A binding site made largely of β-strands and loops poses an awkward chemical problem: greasy side chains, charged groups and exposed backbone lie close together, and a partner that covers them displaces water from all three. Here the site belonged to the MD-2-related lipid-recognition domain-containing protein of the Varroa mite, and the binder was a 120-residue nanobody. Every structure was modeled, and every verdict on binding is a prediction drawn from such models rather than a measurement.

Target sequence, possibly a single domain: MAAITTAQNEVRTTPCANPGKGKLRMLTATPCHSDPCEIKKGGVTTFDFVFVPDMTSTTFRVDAYVSIMGFTIRIPGIEPDLCKAAVRCPINKDEPVIGGFNMSVPKVPIRRTVVEVKITGDHGMMSCFTHSILLA

Starting nanobody: EVQLVESGGGLVQAGGSLRLSCAASGFTSEPFTVYWYRQAPGKEREWVAAITKYGVDYYADSVKGRFTISRDNSKNTVYLQMNSLKPEDTAVYYCNVEERPYYRKRNDYWGQGTQVTVSS

This is the structural model for those sequences.
């Protein structure tokens, strides 16, 4: 029964080559009904995460990058310092950080891309992972 | 206006059970994530348990297997079932509700706390 609750809207992720020591436990997108998730262009998609840090940190930054036609572009409009937003800081070693953000994806002429996400704290990168999306 | 109402604290013998409630009102449109924290006299506040808006639960090692967090979204209420209580569980228990913002923290709500006292 637990698998049903963890599978809903869950985004499949792949660690980066240098994944960091923190542990991403969950990433969801609302709505998401396929793998890869299909995300509406021009709309708002809600992302939720659960992250377990490997160390205490007074900062918690999330940066996301997309590849568009061979270029890597930082996704704008997301407050990178989530301590100012959805995350209560300091974050503590082994205590889950439960947070999220909304993302607006503009109408661009691509159908699929890979999003790379980096989570950074006081002592550097804690996590790096990728996930694929389809853009409708 | 968002309001948190905590209940269920009290005095209990070691080995006993209590069920804490955290009722949230004034939230209208989105499910919320709830944390339980506790603070014993002379100690720092420590995290106890959390339940995400999707119902996924997490526990601190010190309470795993004894405490169960659950939610009833129809009542906007989260429960902390505390079994096999020990004197070391004596503390003021706080619920903490975070409403999800777009890119700024809008809401970080705390209850006033409820005292749990476990006698030996």
């Amino acid at each position: 029964m637990a698998a049903i609750t963890t599978a809903q809207n869950e985004v499949r992720t792949t660690p980066c080559a240098n994944p960091g020591k923190g542990k991403l436990r969950m990433l969801t997108a609302t709505p998401c009904h396929s793998d890869p998730c299909e995300i509406k262009k021009g709309g708002v998609t809600t992302f939720d995460f659960v992250f377990v840090p490997d160390m205490t940190s007074t900062t918690f930054r999330v940066d996301a990058y997309v590849s568009i036609m061979g270029f890597t572009i930082r996704i704008p409009g997301i407050e990178p310092d989530l301590c100012k937003a959805a995350v209560r800081c300091p974050i503590n070693k082994d205590e889950p950080v439960i947070g999220g953000f909304n993302m607006s994806v503009p109408k661009v002429p691509i159908r699929r891309t890979v999003v790379e996400v980096k989570i950074t704290g006081d002592h550097g990168m804690m996590s790096c992972f990728t996930h694929s999306i389809l853009l409708a | 206006e968002v309001q948190l109402v905590e209940s269920g604290g009290g005095l209990v013998q070691a080995g006993g059970s209590l069920r804490l409630s955290c009722a949230a009102s004034g939230f209208t449109s989105e499910p919320f994530t709830v944390y339980w924290y506790r603070q014993a006299p002379g100690k720092e506040r420590e995290w106890v348990a959390a339940i995400t808006k999707y119902g996924v639960d997490y526990y601190a090692d010190s309470v795993k297997g004894r405490f169960t967090i659950s939610r009833d979204n129809s009542k906007n209420t989260v429960y902390l079932q505390m079994n096999s209580l020990k004197p070391e569980d004596t503390a003021v228990y706080y619920c903490n509700v975070e409403e999800r913002p777009y890119y700024r923290k809008r809401n970080d709500y705390w209850g006033q706390g409820t005292q749990v006292t476990v006698s030996s």

Residues are numbered sequentially along each chain, without an antibody numbering scheme. Substitutions always refer to the nanobody, and each mutant was built on the working design, the best one so far. The starting design had no reliable placement on the target.

The first mutant, Y35V in CDR1, computed as negative for binding against the starting design. Valine removed an aromatic ring and a hydroxyl, but neither version docked convincingly, so no particular contact could be blamed.

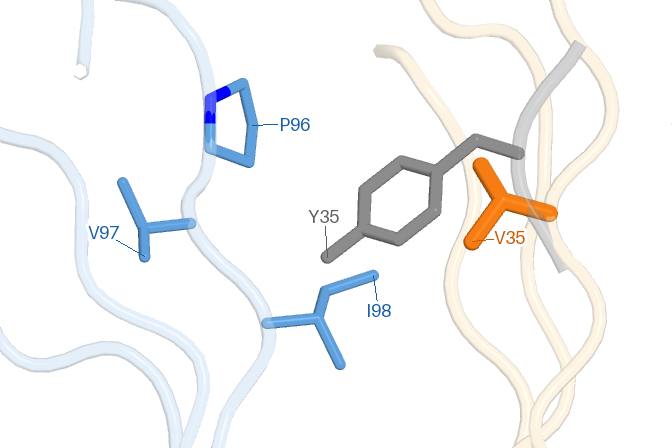
Y35V near target P96, V97 and I98, with the old side chain in gray, the new one in orange and target residues in blue. Throughout, dashed lines are the polar contacts of just the one model drawn; the text counts only contacts that most of the models share.

In terms of predicted binding, Y58K in CDR2 together with R100Y in CDR3 was a step backward. The pair moved a positive charge from one loop to the other and a ring the opposite way. With the placement still uncertain, their effects could not be separated.

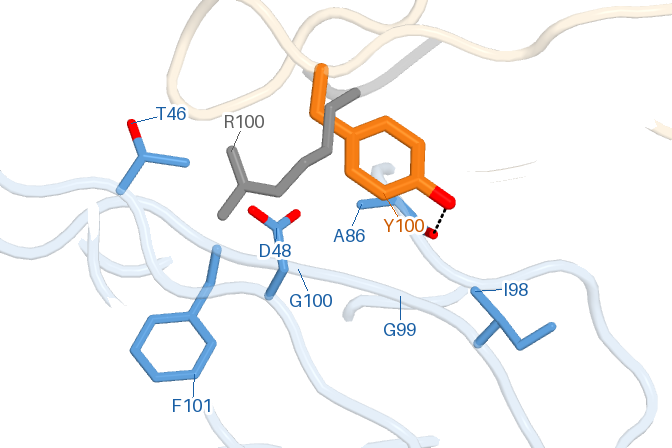
R100Y with target T46, D48, A86 and I98 to F101.

As a result of N96V and R100L, both in CDR3, predicted affinity held. Two polar side chains became hydrophobic without producing a credible complex, and the pair was not kept.

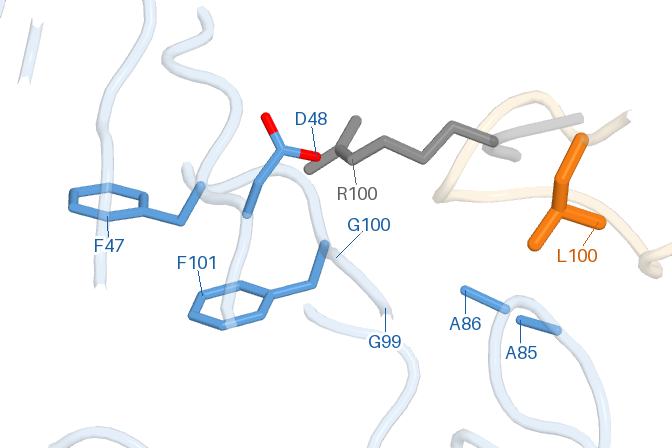
R100L with target F47, D48, A85, A86 and G99 to F101.

Introduced into CDR3, E98D was a neutral change for modeled binding. It preserved the negative charge on a shorter side chain and left the docking unresolved. The starting sequence remained the working design.

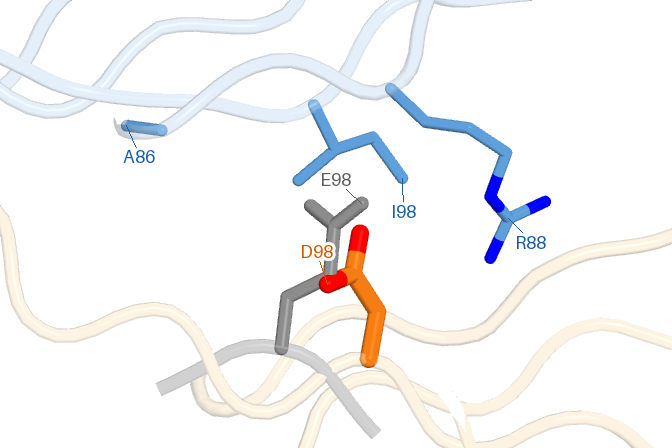
E98D beside target A86, R88 and I98.

The short version for Y58D: likely worse binding. An acid in place of this CDR2 tyrosine fared poorly, as the mutant containing lysine had, although there were still no trustworthy contacts to explain why.

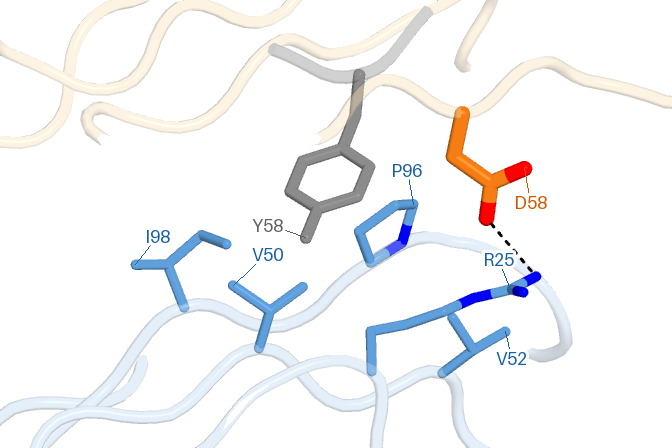
Y58D among target R25, V50, V52, P96 and I98.

Y103D, in CDR3, computed as positive for binding and became the working design. The nanobody now had a credible position on the target, yet its D103 made no lasting contact there. The benefit may have been indirect, perhaps through the shape of the loop.

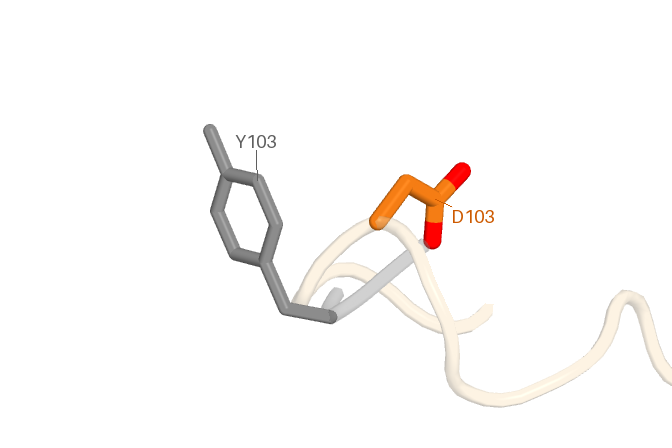
Y103D, with the old binder laid onto the new pose and no target residue close enough to draw.

For predicted binding, the neighboring substitution Y102P was a step down from this working design. The tyrosine had rested against target T46 and hydrogen-bonded to target D48; with proline, the complex became uncertain again. Proline has neither the reach nor the hydroxyl for those contacts, and it also constrains the backbone.

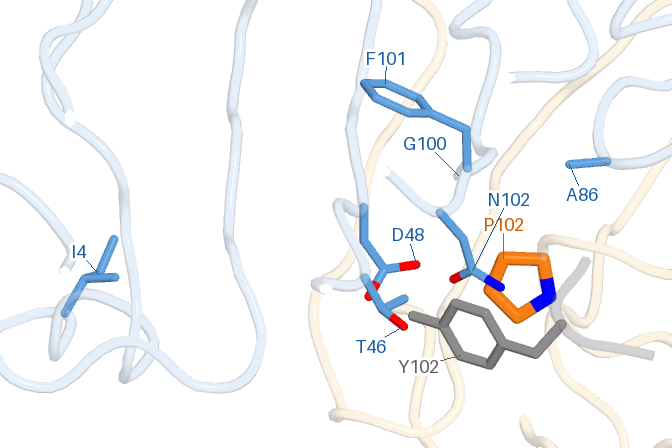
Y102P with target T46, D48, A86 and G100 to N102.

With T52W and R100D, predicted affinity fell sharply, and the mutant had no reliable placement. The nanobody's T52, in CDR2, had lain against target I98, while its R100 had formed a salt bridge with target D48 and touched target G99. Tryptophan may have crowded the first site, and aspartate may have repelled the acid at the second; either could have been responsible.

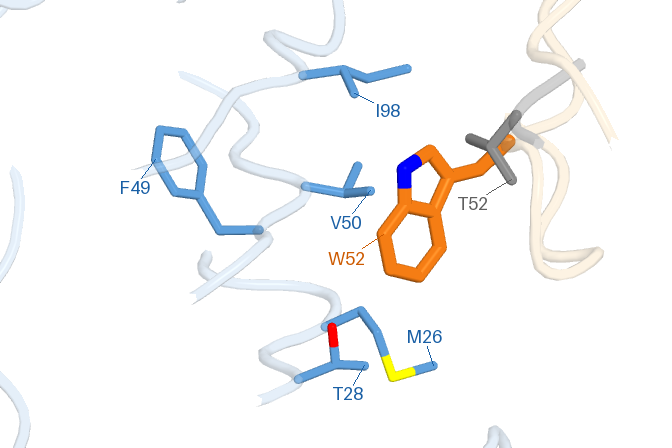
T52W near target M26, T28, F49, V50 and I98.

Introduced together, Y35F and Y58R were a severe setback for modeled binding. Nanobody Y35 had packed against target I98, and Y58 against target V50 and P96. Both rings thus covered hydrophobic surface, which arginine would suit poorly, while phenylalanine lacked only the hydroxyl. The docking became uncertain, and the blame could not be divided.

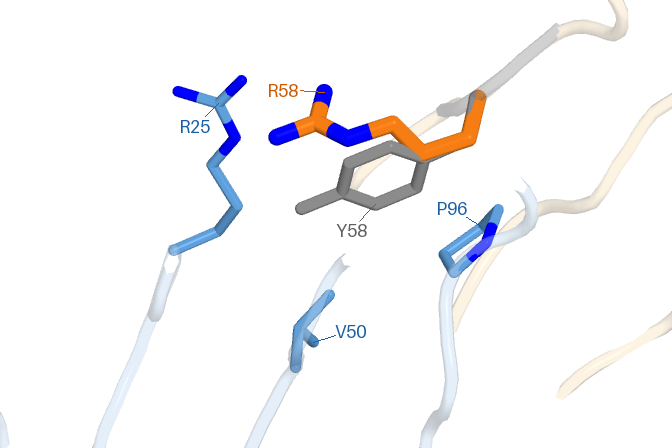
Y58R laid onto the earlier design's pose, with target R25, V50 and P96.

The short version for E30N with E98I: likely better binding, and both were carried forward. CDR1 position 30 had no persistent target contact before or after. At nanobody position 98, isoleucine gave up a salt bridge to target R88 but still packed against it, a reminder that arginine has a hydrocarbon stem as well as a charged tip. Elsewhere, nanobody Y102 gained packing against target D48, and nanobody R106 gained a hydrogen bond to the backbone of target C83. Neither substitution could be credited alone.

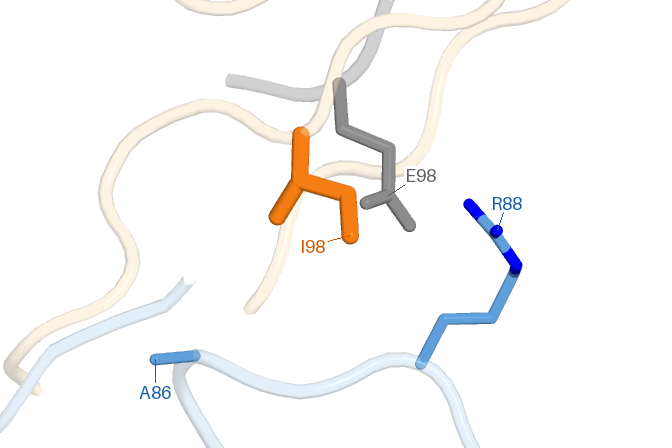
E98I beside target A86 and R88.

Computed against the new working design, I98P was negative for binding. Proline lost the contact with target R88, and the whole nanobody shifted. Its Y35 lost a hydrogen bond to the backbone of target I98, and its R106 lost contacts with target C83 and A85. Proline probably distorted the base of CDR3, with consequences well beyond one side chain.

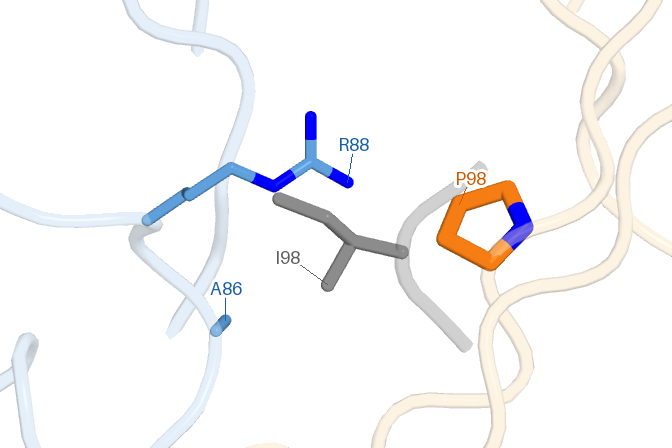
I98P beside target A86 and R88.

In terms of predicted binding, A50I plus D108Q was a step backward. In CDR2, A50 had only grazed target I98, whereas isoleucine packed against both that residue and target P96. However, nanobody T52 lost its own contact with target I98, and nanobody Y102 traded packing on target D48 for target A86. In CDR3, glutamine at 108 reduced a salt bridge with target R88 to a neutral hydrogen bond. The added packing apparently failed to cover these losses.

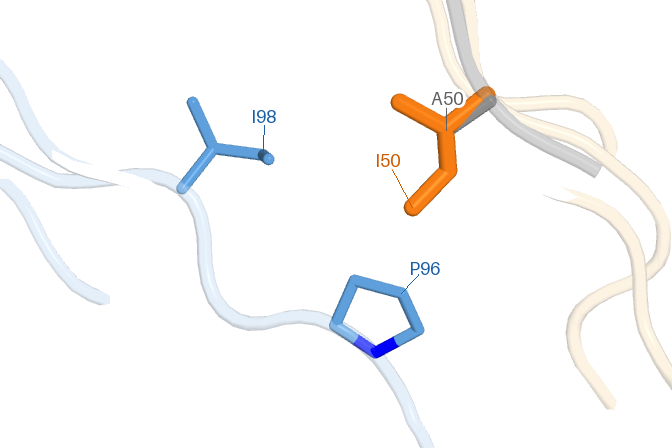
A50I next to target P96 and I98.

As a result of N96E, predicted affinity decreased. The asparagine had hydrogen-bonded to target R88; glutamate made a salt bridge and packed against it, while nanobody I98 lost its contact with the same arginine. A new salt bridge need not be a net gain: this one may have displaced useful packing or cost too much in shed water.

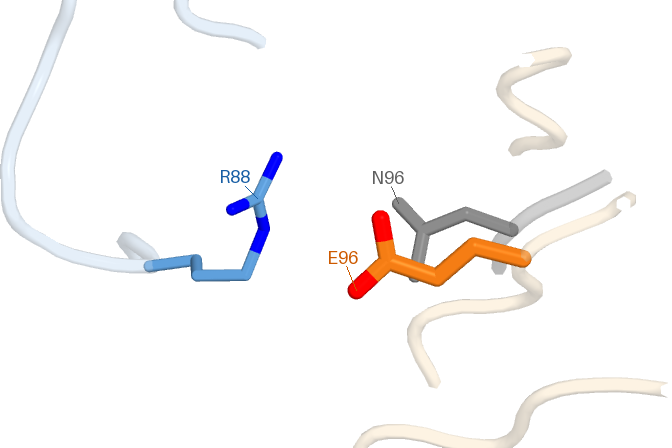
N96E with target R88.

Introduced next, R100Q was an improvement for modeled binding and joined the working design. By this stage the arginine no longer held any steady target contact. Glutamine hydrogen-bonded to the backbone of target A86 and I98, and nanobody Y102 gained contacts with target A86 and G99 while leaving target N102. A shorter, neutral amide seemed well matched to this exposed backbone.

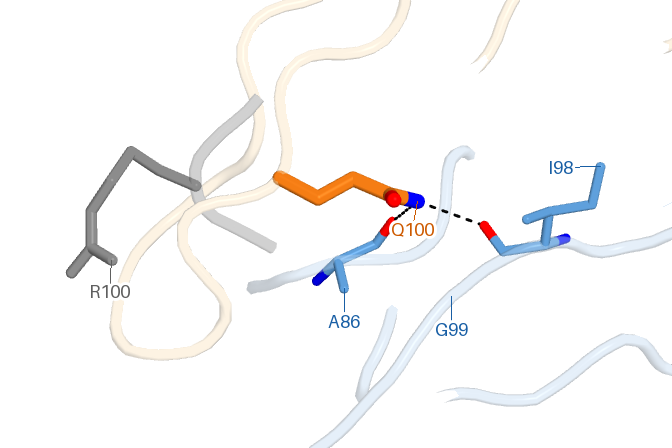
R100Q with target A86, I98 and G99.

The short version for Y54H, in CDR2: likely worse binding. Tyrosine had both packed against and hydrogen-bonded to target D48, but histidine merely brushed target M26, T28 and D48. The smaller ring probably lacked the reach. CDR3 loosened too, as nanobody Q100 lost its bond to target A86 and nanobody Y102 lost its hold on target G99.

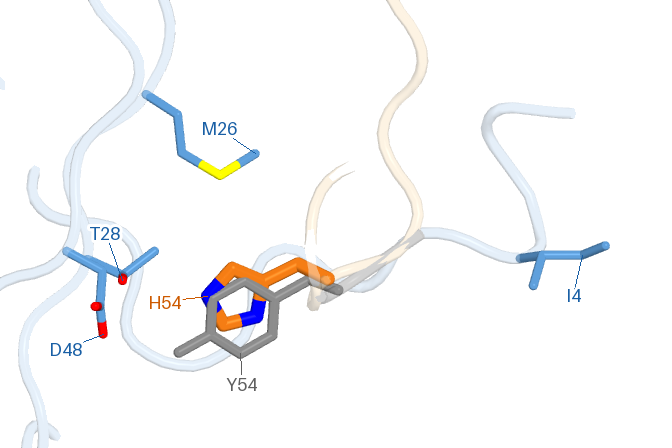
Y54H among target I4, M26, T28 and D48.

D108K computed as strongly negative for binding. Lysine still lay against target R88, but a salt bridge had become a close pair of positive charges. Both hydrogen bonds from nanobody Q100 to the target backbone disappeared, as did the backbone bond between nanobody R106 and target A85. The milder loss in the mutant containing D108Q fit the same inference, that this position wanted an acid.

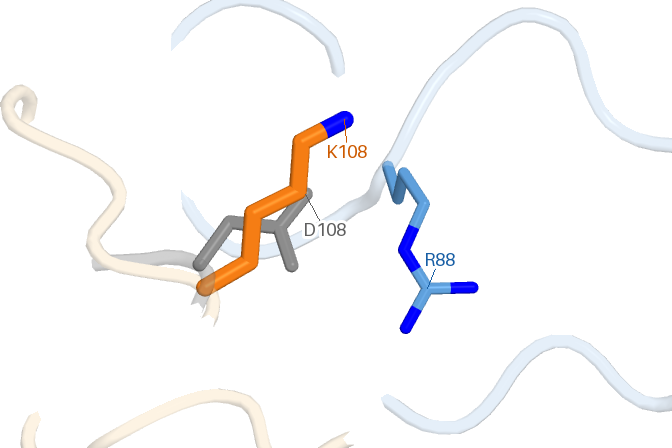
D108K with target R88.

For predicted binding, T33S in CDR1 with R106F in CDR3 was a step forward, and both were kept. Serine preserved threonine's packing on target I98. Phenylalanine gave up arginine's hydrogen bonds to the backbone of target C83 and V87, but retained the backbone-to-backbone bond with target A85 and the packing from A85 through R88. A ring may have suited this largely nonpolar stretch, though its effect was not isolated. Nanobody Y35 gained a bond to the backbone of target P96 and nanobody K105 settled against target A85, while nanobody Q100 and Y102 shed some contacts.

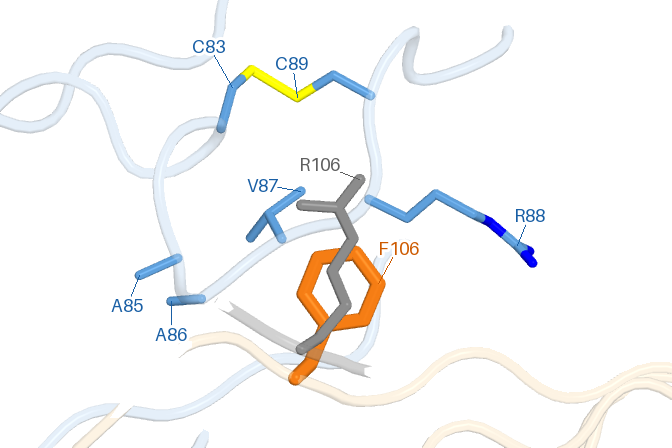
R106F with target C83 and A85 to C89.

As a result of Y58N, predicted affinity dropped steeply. The tyrosine had spanned target R25, V50 and P96, which asparagine scarcely reached. Nanobody K105 and F106 also lost their packing on target A85, and scattered new contacts elsewhere did not compensate. Every mutant that replaced this tyrosine had fared worse, suggesting that the broad ring mattered.

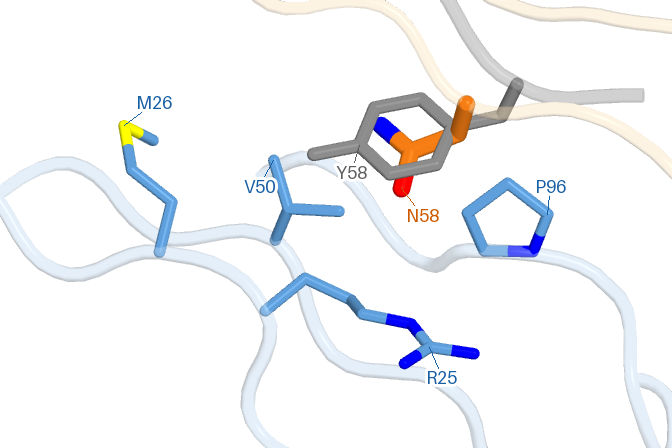
Y58N among target R25, M26, V50 and P96.

The best design overall therefore carried E30N, T33S, E98I, R100Q, Y103D and R106F. It was predicted to bind far better than the start, with a confidently modeled interface.

Final nanobody: EVQLVESGGGLVQAGGSLRLSCAASGFTSNPFSVYWYRQAPGKEREWVAAITKYGVDYYADSVKGRFTISRDNSKNTVYLQMNSLKPEDTAVYYCNVIEQPYDRKFNDYWGQGTQVTVSS

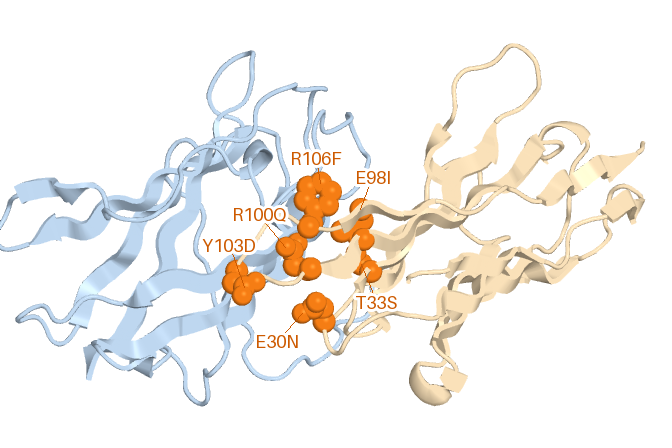
The final complex, with the target in pale blue, the nanobody in pale orange and side chains that differ from the start as orange spheres.

For this target, the predictions favored aromatic coverage edged with well-placed polar groups. Nanobody Y58 covered target R25, V50 and P96, while Y54 and Y102 combined packing with hydrogen bonds to target D48, which also paired with nanobody K53. Target I98 was met by nanobody Y35 and the small S33 and T52, and framework Y37 and W47 lay against target E95. The target loop from A85 to R88 accepted a ring at nanobody position 106 and a neutral amide at 100. Around target R88, the models preferred an acid at nanobody position 108 and asparagine at 96, and accommodated isoleucine at 98. They disfavored shrinking the contact tyrosines, putting proline at 98 or 102, and bringing a positive charge up to target R88; added bulk at 50 or 52 also looked unpromising, though it was tested only alongside other substitutions.